Researcher: The target is glutaredoxin: MSAHDVTIYWRPGCGYCTSLRAALGPDGSRAQWRNIWEDLEAAEVVRGINNGNEIVPTVVIDGKGYTNPDPALVHEALLE

The starting nanobody, numbered sequentially along its chain, is: EVQLVESGGGLVQPGGSLRLSCAASGVTFTIVEMGWFRQAPGKGREFVATHELEDGVWRTNYADSVKGRFTISRDNAGNSVYLQMNSLRAEDTAVYYCLFIGIYPSDPKHEYTYWGQGTQVTVSS

Structure prediction before any mutation:
Amino acid sequence: MSAHDVTIYWRPGCGYCTSLRAALGPDGSRAQWRNIWEDLEAAEVVRGINNGNEIVPTVVIDGKGYTNPDPALVHEALLE
Amino acid sequence: EVQLVESGGGLVQPGGSLRLSCAASGVTFTIVEMGWFRQAPGKGREFVATHELEDGVWRTNYADSVKGRFTISRDNAGNSVYLQMNSLRAEDTAVYYCLFIGIYPSDPKHEYTYWGQGTQVTVSS
């Protein structure tokens, strides 16, 4: 089974982003990680999901956005 | 209605100095980070300097390209952040943006980032 399409929007120094990365461990490499400080288009995606607010981490799974979701939800999507 | 207003930009000769200021209004969140980024024409946004709060301790970070020349500081109230820029070079030419990151007590699982509108710094002989 192919993995879900998972993109994780993050920024350096974000505590919740660090926690998410740690919780996913090696499986986190299956997601695309987009640093919104370097990638202005990624920042626009985040703001679109969050009603104009720049909030990280924001995770997109198969086109649906989740604002700081439970890491287990993300991990499950990566393994399915 | 959070607003960040930068000031202090302008035209300066190589080797000169400028001091940027950023005043935040509408701040009802707990500030956990404040700092400065810059963007030169046709380039991406580049980290310059931050104050960040980690485990109750404020830490200061600088990009390698500005270490020893730029100094970030803040006022006692914490709603203003400053960037003292010394020994300016042509490659420092950019629009400089301030940023504040905060957490609202009513929404503690979300970390909000706010950017200013930018102030132009031009270093030219």

Where does it sit?

Modeller: Every structure and outcome here is a prediction, untested by experiment. The nanobody covers target loops bearing Arg11, Asn53 to Ile55 and Asn68, along with helical Tyr16 and Leu40 and strand residue Thr67. CDR3 supplies most contacts, while framework Phe37, Arg45 and Trp115 meet target Trp37, Leu40 and Glu54, respectively.

Researcher: What happens with p.Glu33Leu in CDR1, plus p.Lys109Met and p.Thr113Lys in CDR3?

Modeller: The model makes binding much less likely. Glu33 forms a salt bridge with target Arg11, which leucine cannot do. Positions 109 and 113 originally make backbone hydrogen bonds to target Asn68 and Glu54. The variant has no reliable pose, so its contacts are unknown.

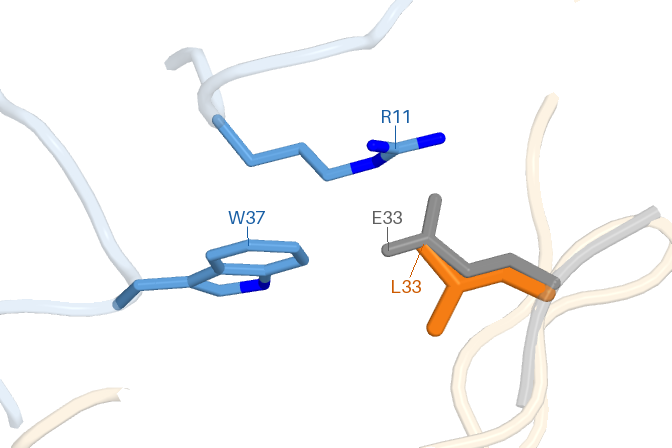
p.Glu33Leu overlaid on the earlier pose near target Arg11 and Trp37, with old side chains gray, new ones orange and target residues blue. Only one of the repeated predictions is pictured each time, with dashes for its possible hydrogen bonds; the text counts only contacts that most of the models share.

Researcher: And p.Ile31Thr in CDR1, with p.Ile101Val and p.His110Ile in CDR3?

Modeller: Less likely to bind, by the model. Ile31 has no consistent contact, but Ile101 rests against target Arg11, and His110 against target Ile55 and Thr67. Reshaping those side chains may loosen the fit, though the new pose is uncertain.

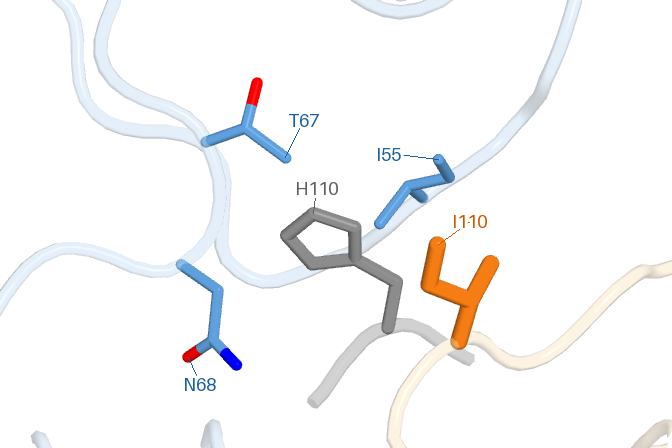
p.His110Ile near target Ile55, Thr67 and Asn68.

Researcher: What about p.Ile101Trp, p.Glu111Val and p.Thr113Lys, all in CDR3?

Modeller: Predicted binding becomes far less likely, with no dependable pose. Valine cannot replace Glu111's salt bridge to target Arg11, and tryptophan may crowd that arginine. Lys113 could also contribute.

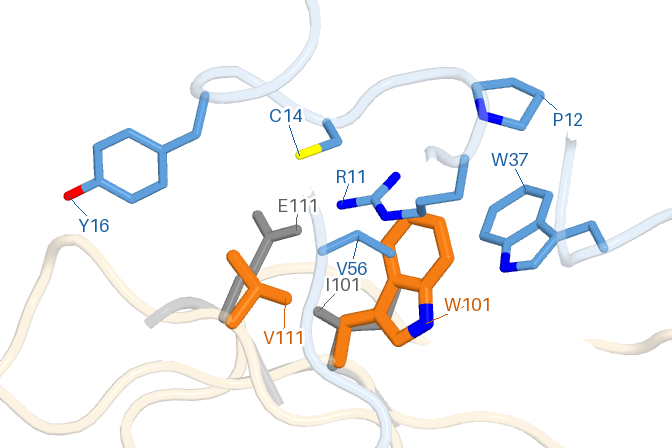
p.Glu111Val and p.Ile101Trp overlaid on the earlier pose near target Arg11, Tyr16 and Trp37.

Researcher: Suppose p.Glu33Leu comes with p.Leu99Phe in CDR3?

Modeller: That design is predicted less likely to bind. It removes a charge partner of target Arg11 and adds bulk where Leu99 grazes target Trp37. Without a trustworthy pose, I cannot tell whether the two rings meet.

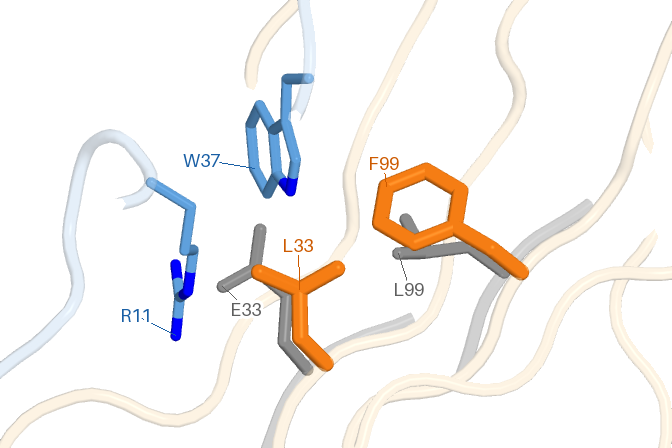
p.Glu33Leu and p.Leu99Phe near target Arg11 and Trp37.

Researcher: How do p.Pro108Ala and p.Tyr112Trp in CDR3 fare?

Modeller: They lower the modelled likelihood of binding. Pro108's backbone hydrogen-bonds to target Tyr16, and Tyr112 lies against target Asn53 and Ile55. Alanine may relax the loop and tryptophan may fit poorly, but the placement is unresolved.

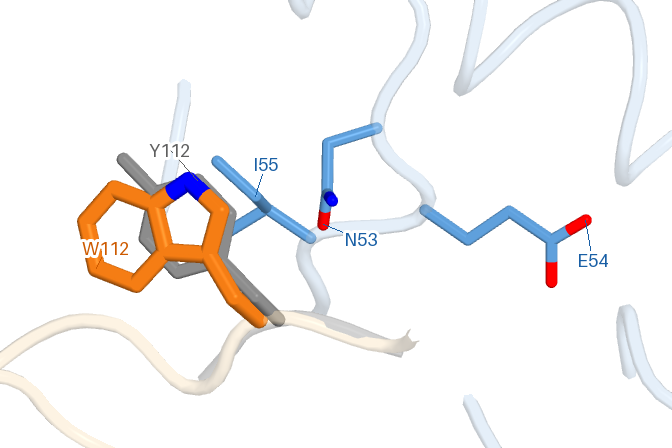
p.Tyr112Trp near target Asn53, Glu54 and Ile55.

Researcher: And p.Lys109Pro with p.His110Ile in CDR3?

Modeller: Much less likely to bind, the model says, and it cannot place the design reliably. Proline restricts a backbone that bonds to target Asn68, while branched isoleucine replaces the flat ring against target Ile55 and Thr67. Either could disturb this stretch.

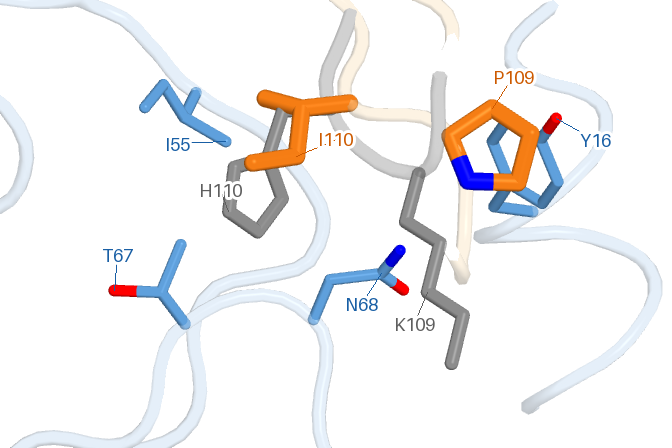
p.His110Ile and p.Lys109Pro near target Tyr16, Ile55, Thr67 and Asn68.

Researcher: What do p.Pro108Ser, p.Glu111Gln and p.Thr113Asp do to CDR3?

Modeller: The predicted chance of binding falls sharply. No credible pose emerges, but plausible costs are lost rigidity near target Tyr16, a lost negative charge beside target Arg11, and repulsion between Asp113 and target Glu54.

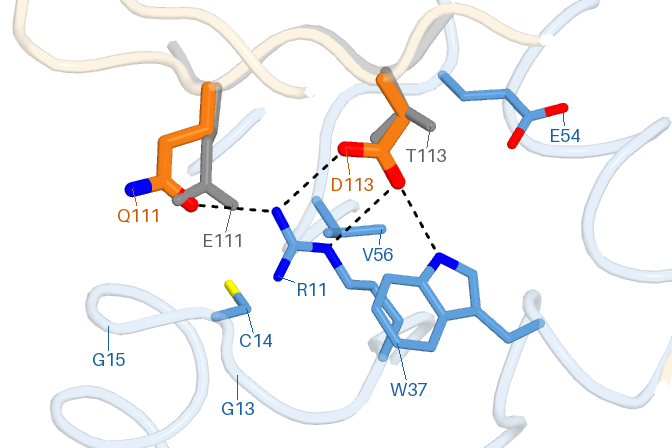
p.Glu111Gln and p.Thr113Asp near target Arg11, Trp37 and Glu54.

Researcher: What about p.Leu99Gly and p.Tyr112Ala in CDR3?

Modeller: Binding is far less likely, by the model. The pair strips away side chains that touch target Trp37, Asn53 and Ile55. That probably leaves gaps, although the pose is too uncertain to show them.

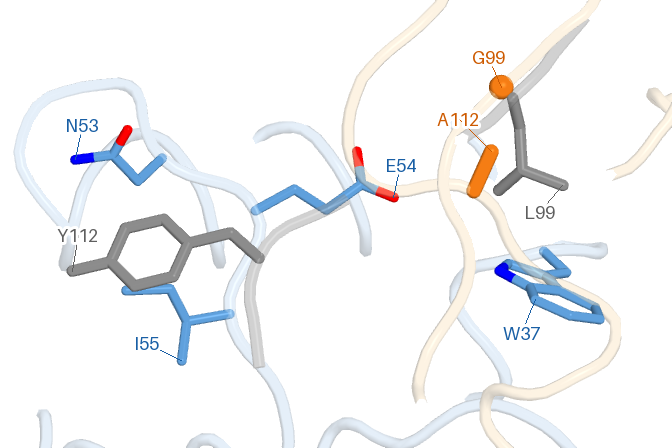
p.Tyr112Ala and p.Leu99Gly overlaid on the earlier pose near target Trp37, Asn53 and Ile55.

Researcher: And p.Glu52Gln in CDR2, with p.Lys109Arg and p.Thr113Val in CDR3?

Modeller: This design is predicted more likely to bind and becomes the best design so far. Glu52 has no consistent contact, whereas Gln52 touches target Gly13 and hydrogen-bonds to its backbone, plausibly because an amide can donate where a carboxylate cannot. Arg109 keeps the backbone bond to target Asn68 and adds a bond to that residue's backbone. Val113 still touches target Glu54, but its backbone bond shifts to target Asn53. Framework Arg45 loses target Leu40. No single mutation can be credited.

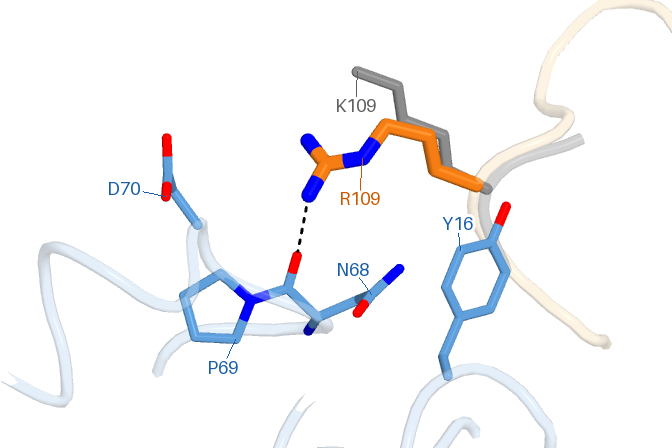
p.Lys109Arg near target Tyr16, Asn68 and Pro69.

Researcher: From that design, what do p.Pro108Ile and p.Tyr114Val in CDR3 do?

Modeller: They make modelled binding much less likely, and the pose is unclear. Pro108 bonds to target Tyr16 through its backbone, so its ring may matter for loop shape. Tyr114 only brushes target Asn53, but could support the loop.

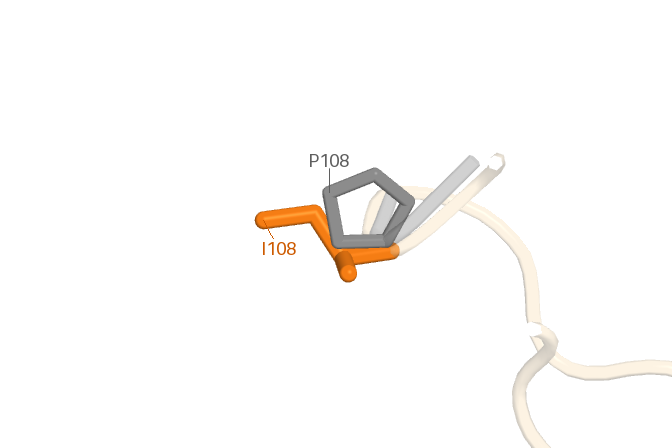
p.Pro108Ile, with no target residue near enough to draw.

Researcher: How about p.Val32Ile in CDR1 and p.Val113Thr in CDR3?

Modeller: More likely to bind, by the model, so this is now the best design so far. Neither residue at 32 contacts the target consistently. The restored Thr113 keeps the backbone bond to target Asn53 but loses valine's contact with target Glu54. These contacts do not explain the gain.

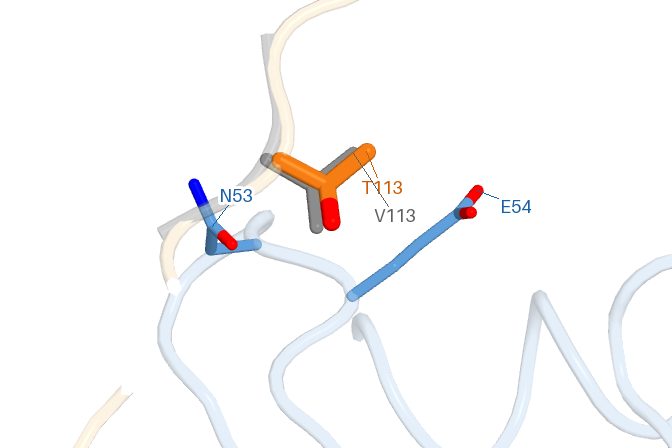
p.Val113Thr near target Asn53 and Glu54.

Researcher: Building on that, what about p.Glu33Val in CDR1 and p.Arg109Pro in CDR3?

Modeller: The model finds binding far less likely. Val33 merely skims target Arg11 and Trp37, with no salt bridge. Pro109 touches target Tyr16, as Arg109 does in the best design so far, but loses the bonds to target Asn68. Pro108 lets go of target Tyr16, His110 of target Thr67, and Gln52 of target Gly13. New contacts from Thr50 to target Trp37, Gln52 to target Arg11 and Thr113 to target Glu54 apparently do not compensate.

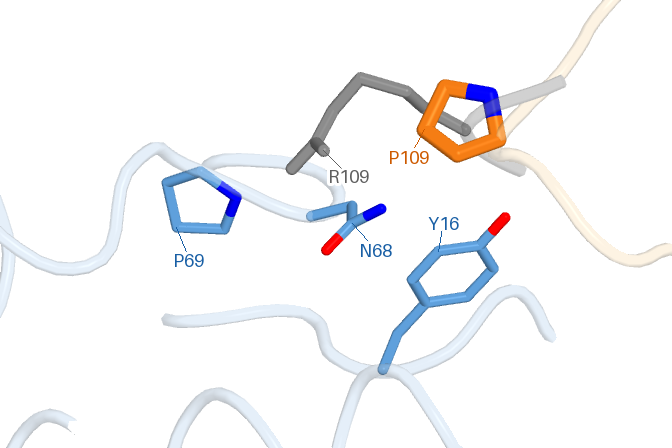
p.Arg109Pro near target Tyr16, Asn68 and Pro69.

Researcher: And p.Glu111Gln, p.Thr113Leu and p.Tyr114Phe in CDR3?

Modeller: That design is much less likely to bind, as predicted. Gln111 stays against target Tyr16 but trades the salt bridge to target Arg11 for a hydrogen bond. Leu113 keeps its backbone bond to target Asn53 and gains contact with target Arg11 and Glu54, while Phe114, like tyrosine, grazes Asn53. The lost charge is a likely cause, though it is not isolated.

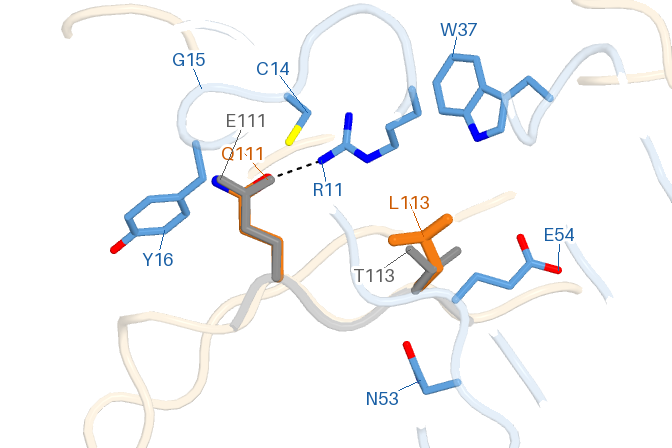
p.Glu111Gln and p.Thr113Leu near target Arg11, Tyr16, Asn53 and Glu54.

Researcher: What comes of p.Pro108Gly with p.Arg109Pro in CDR3?

Modeller: A steep drop in the predicted likelihood of binding. Flexible Gly108 loses the bond to target Tyr16. Pro109 retains contact with Tyr16 and its own backbone bond to target Asn68, but lacks arginine's additional bond. Framework Trp115 also stops resting against target Glu54.

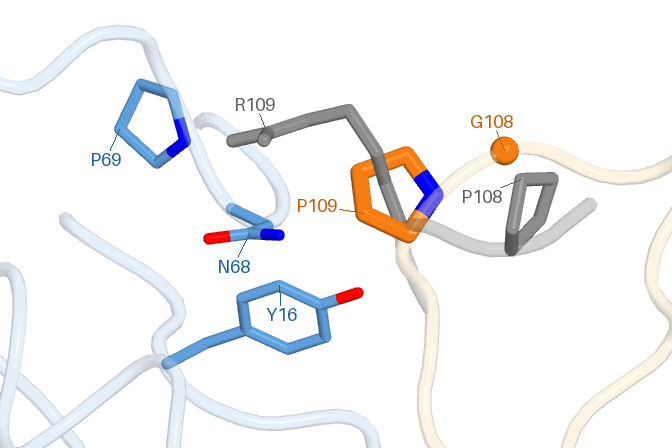
p.Arg109Pro and p.Pro108Gly near target Tyr16, Asn68 and Pro69.

Researcher: What about p.Arg109Tyr, p.His110Ile and p.Glu111Trp in CDR3?

Modeller: By the model, binding is far less likely. The original residues engage target Asn68, Tyr16, Ile55, Thr67 and Arg11. Their greasier replacements remove the salt bridge and may not fit, but there is no firm pose to inspect.

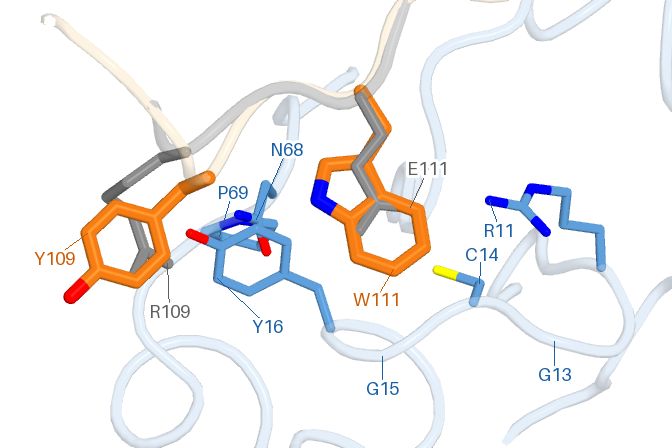
p.Glu111Trp and p.Arg109Tyr overlaid on the earlier pose near target Arg11, Tyr16 and Asn68.

Researcher: And p.Ile103Pro with p.Arg109Pro in CDR3?

Modeller: Again much less likely to bind, in the prediction. Position 103 has no stable contact before or after, and Pro109 lacks arginine's additional bond to target Asn68. Thr50 gains target Trp37, but Leu99 loses it, Ile101 loses target Arg11, and Pro108 loses target Tyr16. Such scattered losses suggest a distorted loop.

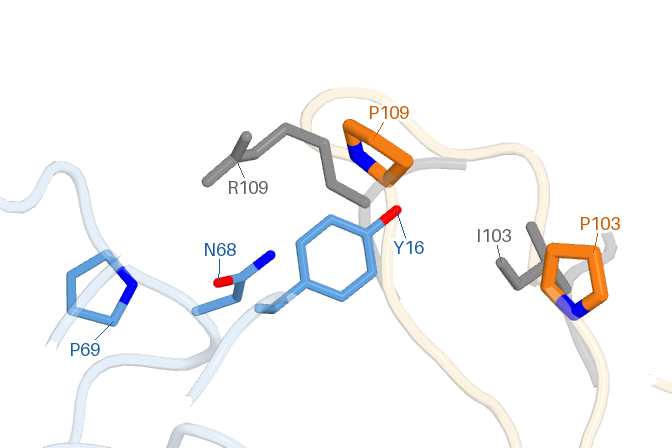
p.Arg109Pro and p.Ile103Pro near target Tyr16, Asn68 and Pro69.

Researcher: How about p.Glu33Ile in CDR1, with p.Ile101Asp and p.Tyr112Ser in CDR3?

Modeller: The modelled chance of binding drops heavily, and the pose is undetermined. Asp101 apparently cannot make up for losing Glu33's charge and Ile101's nonpolar surface at target Arg11, together with Tyr112's ring at target Asn53 and Ile55.

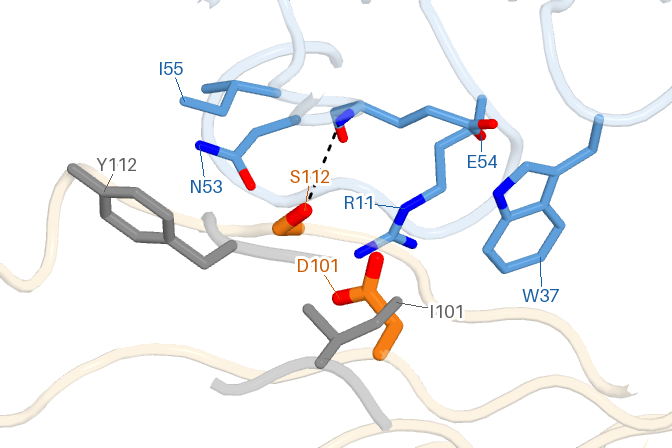
p.Tyr112Ser and p.Ile101Asp near target Arg11, Trp37, Asn53 and Ile55.

Researcher: Which design is best overall?

Modeller: The one carrying p.Val32Ile, p.Glu52Gln and p.Lys109Arg, with threonine back at 113. It is predicted far more likely to bind than the start, with a confidently modelled interface that regains Arg45's contact with target Leu40.

Its sequence is: EVQLVESGGGLVQPGGSLRLSCAASGVTFTIIEMGWFRQAPGKGREFVATHQLEDGVWRTNYADSVKGRFTISRDNAGNSVYLQMNSLRAEDTAVYYCLFIGIYPSDPRHEYTYWGQGTQVTVSS

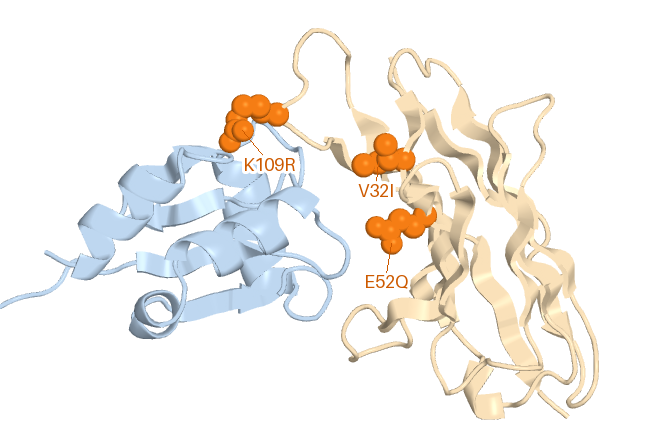
The final complex, with the target pale blue, the binder pale orange and side chains that differ from the start as orange spheres.

Researcher: So what does this target want from a binder?

Modeller: The predictions favor acidic Glu33 and Glu111 paired with target Arg11, and nonpolar Ile101 alongside. They favor rigid Pro108 by target Tyr16, and hydrogen-bond donors at Gln52 and Arg109 for the backbones of target Gly13 and Asn68. The rings of His110 and Tyr112 cover target Ile55 and its surroundings, Leu99 and Phe37 meet target Trp37, and Trp115 bonds to target Glu54. Small, branched threonine or valine suits position 113.

Designs fare worse when they neutralize Glu33 or Glu111, replace Pro108, His110 or Tyr112, or put proline at 109. Because every mutation comes with others, these preferences are inferences from combinations.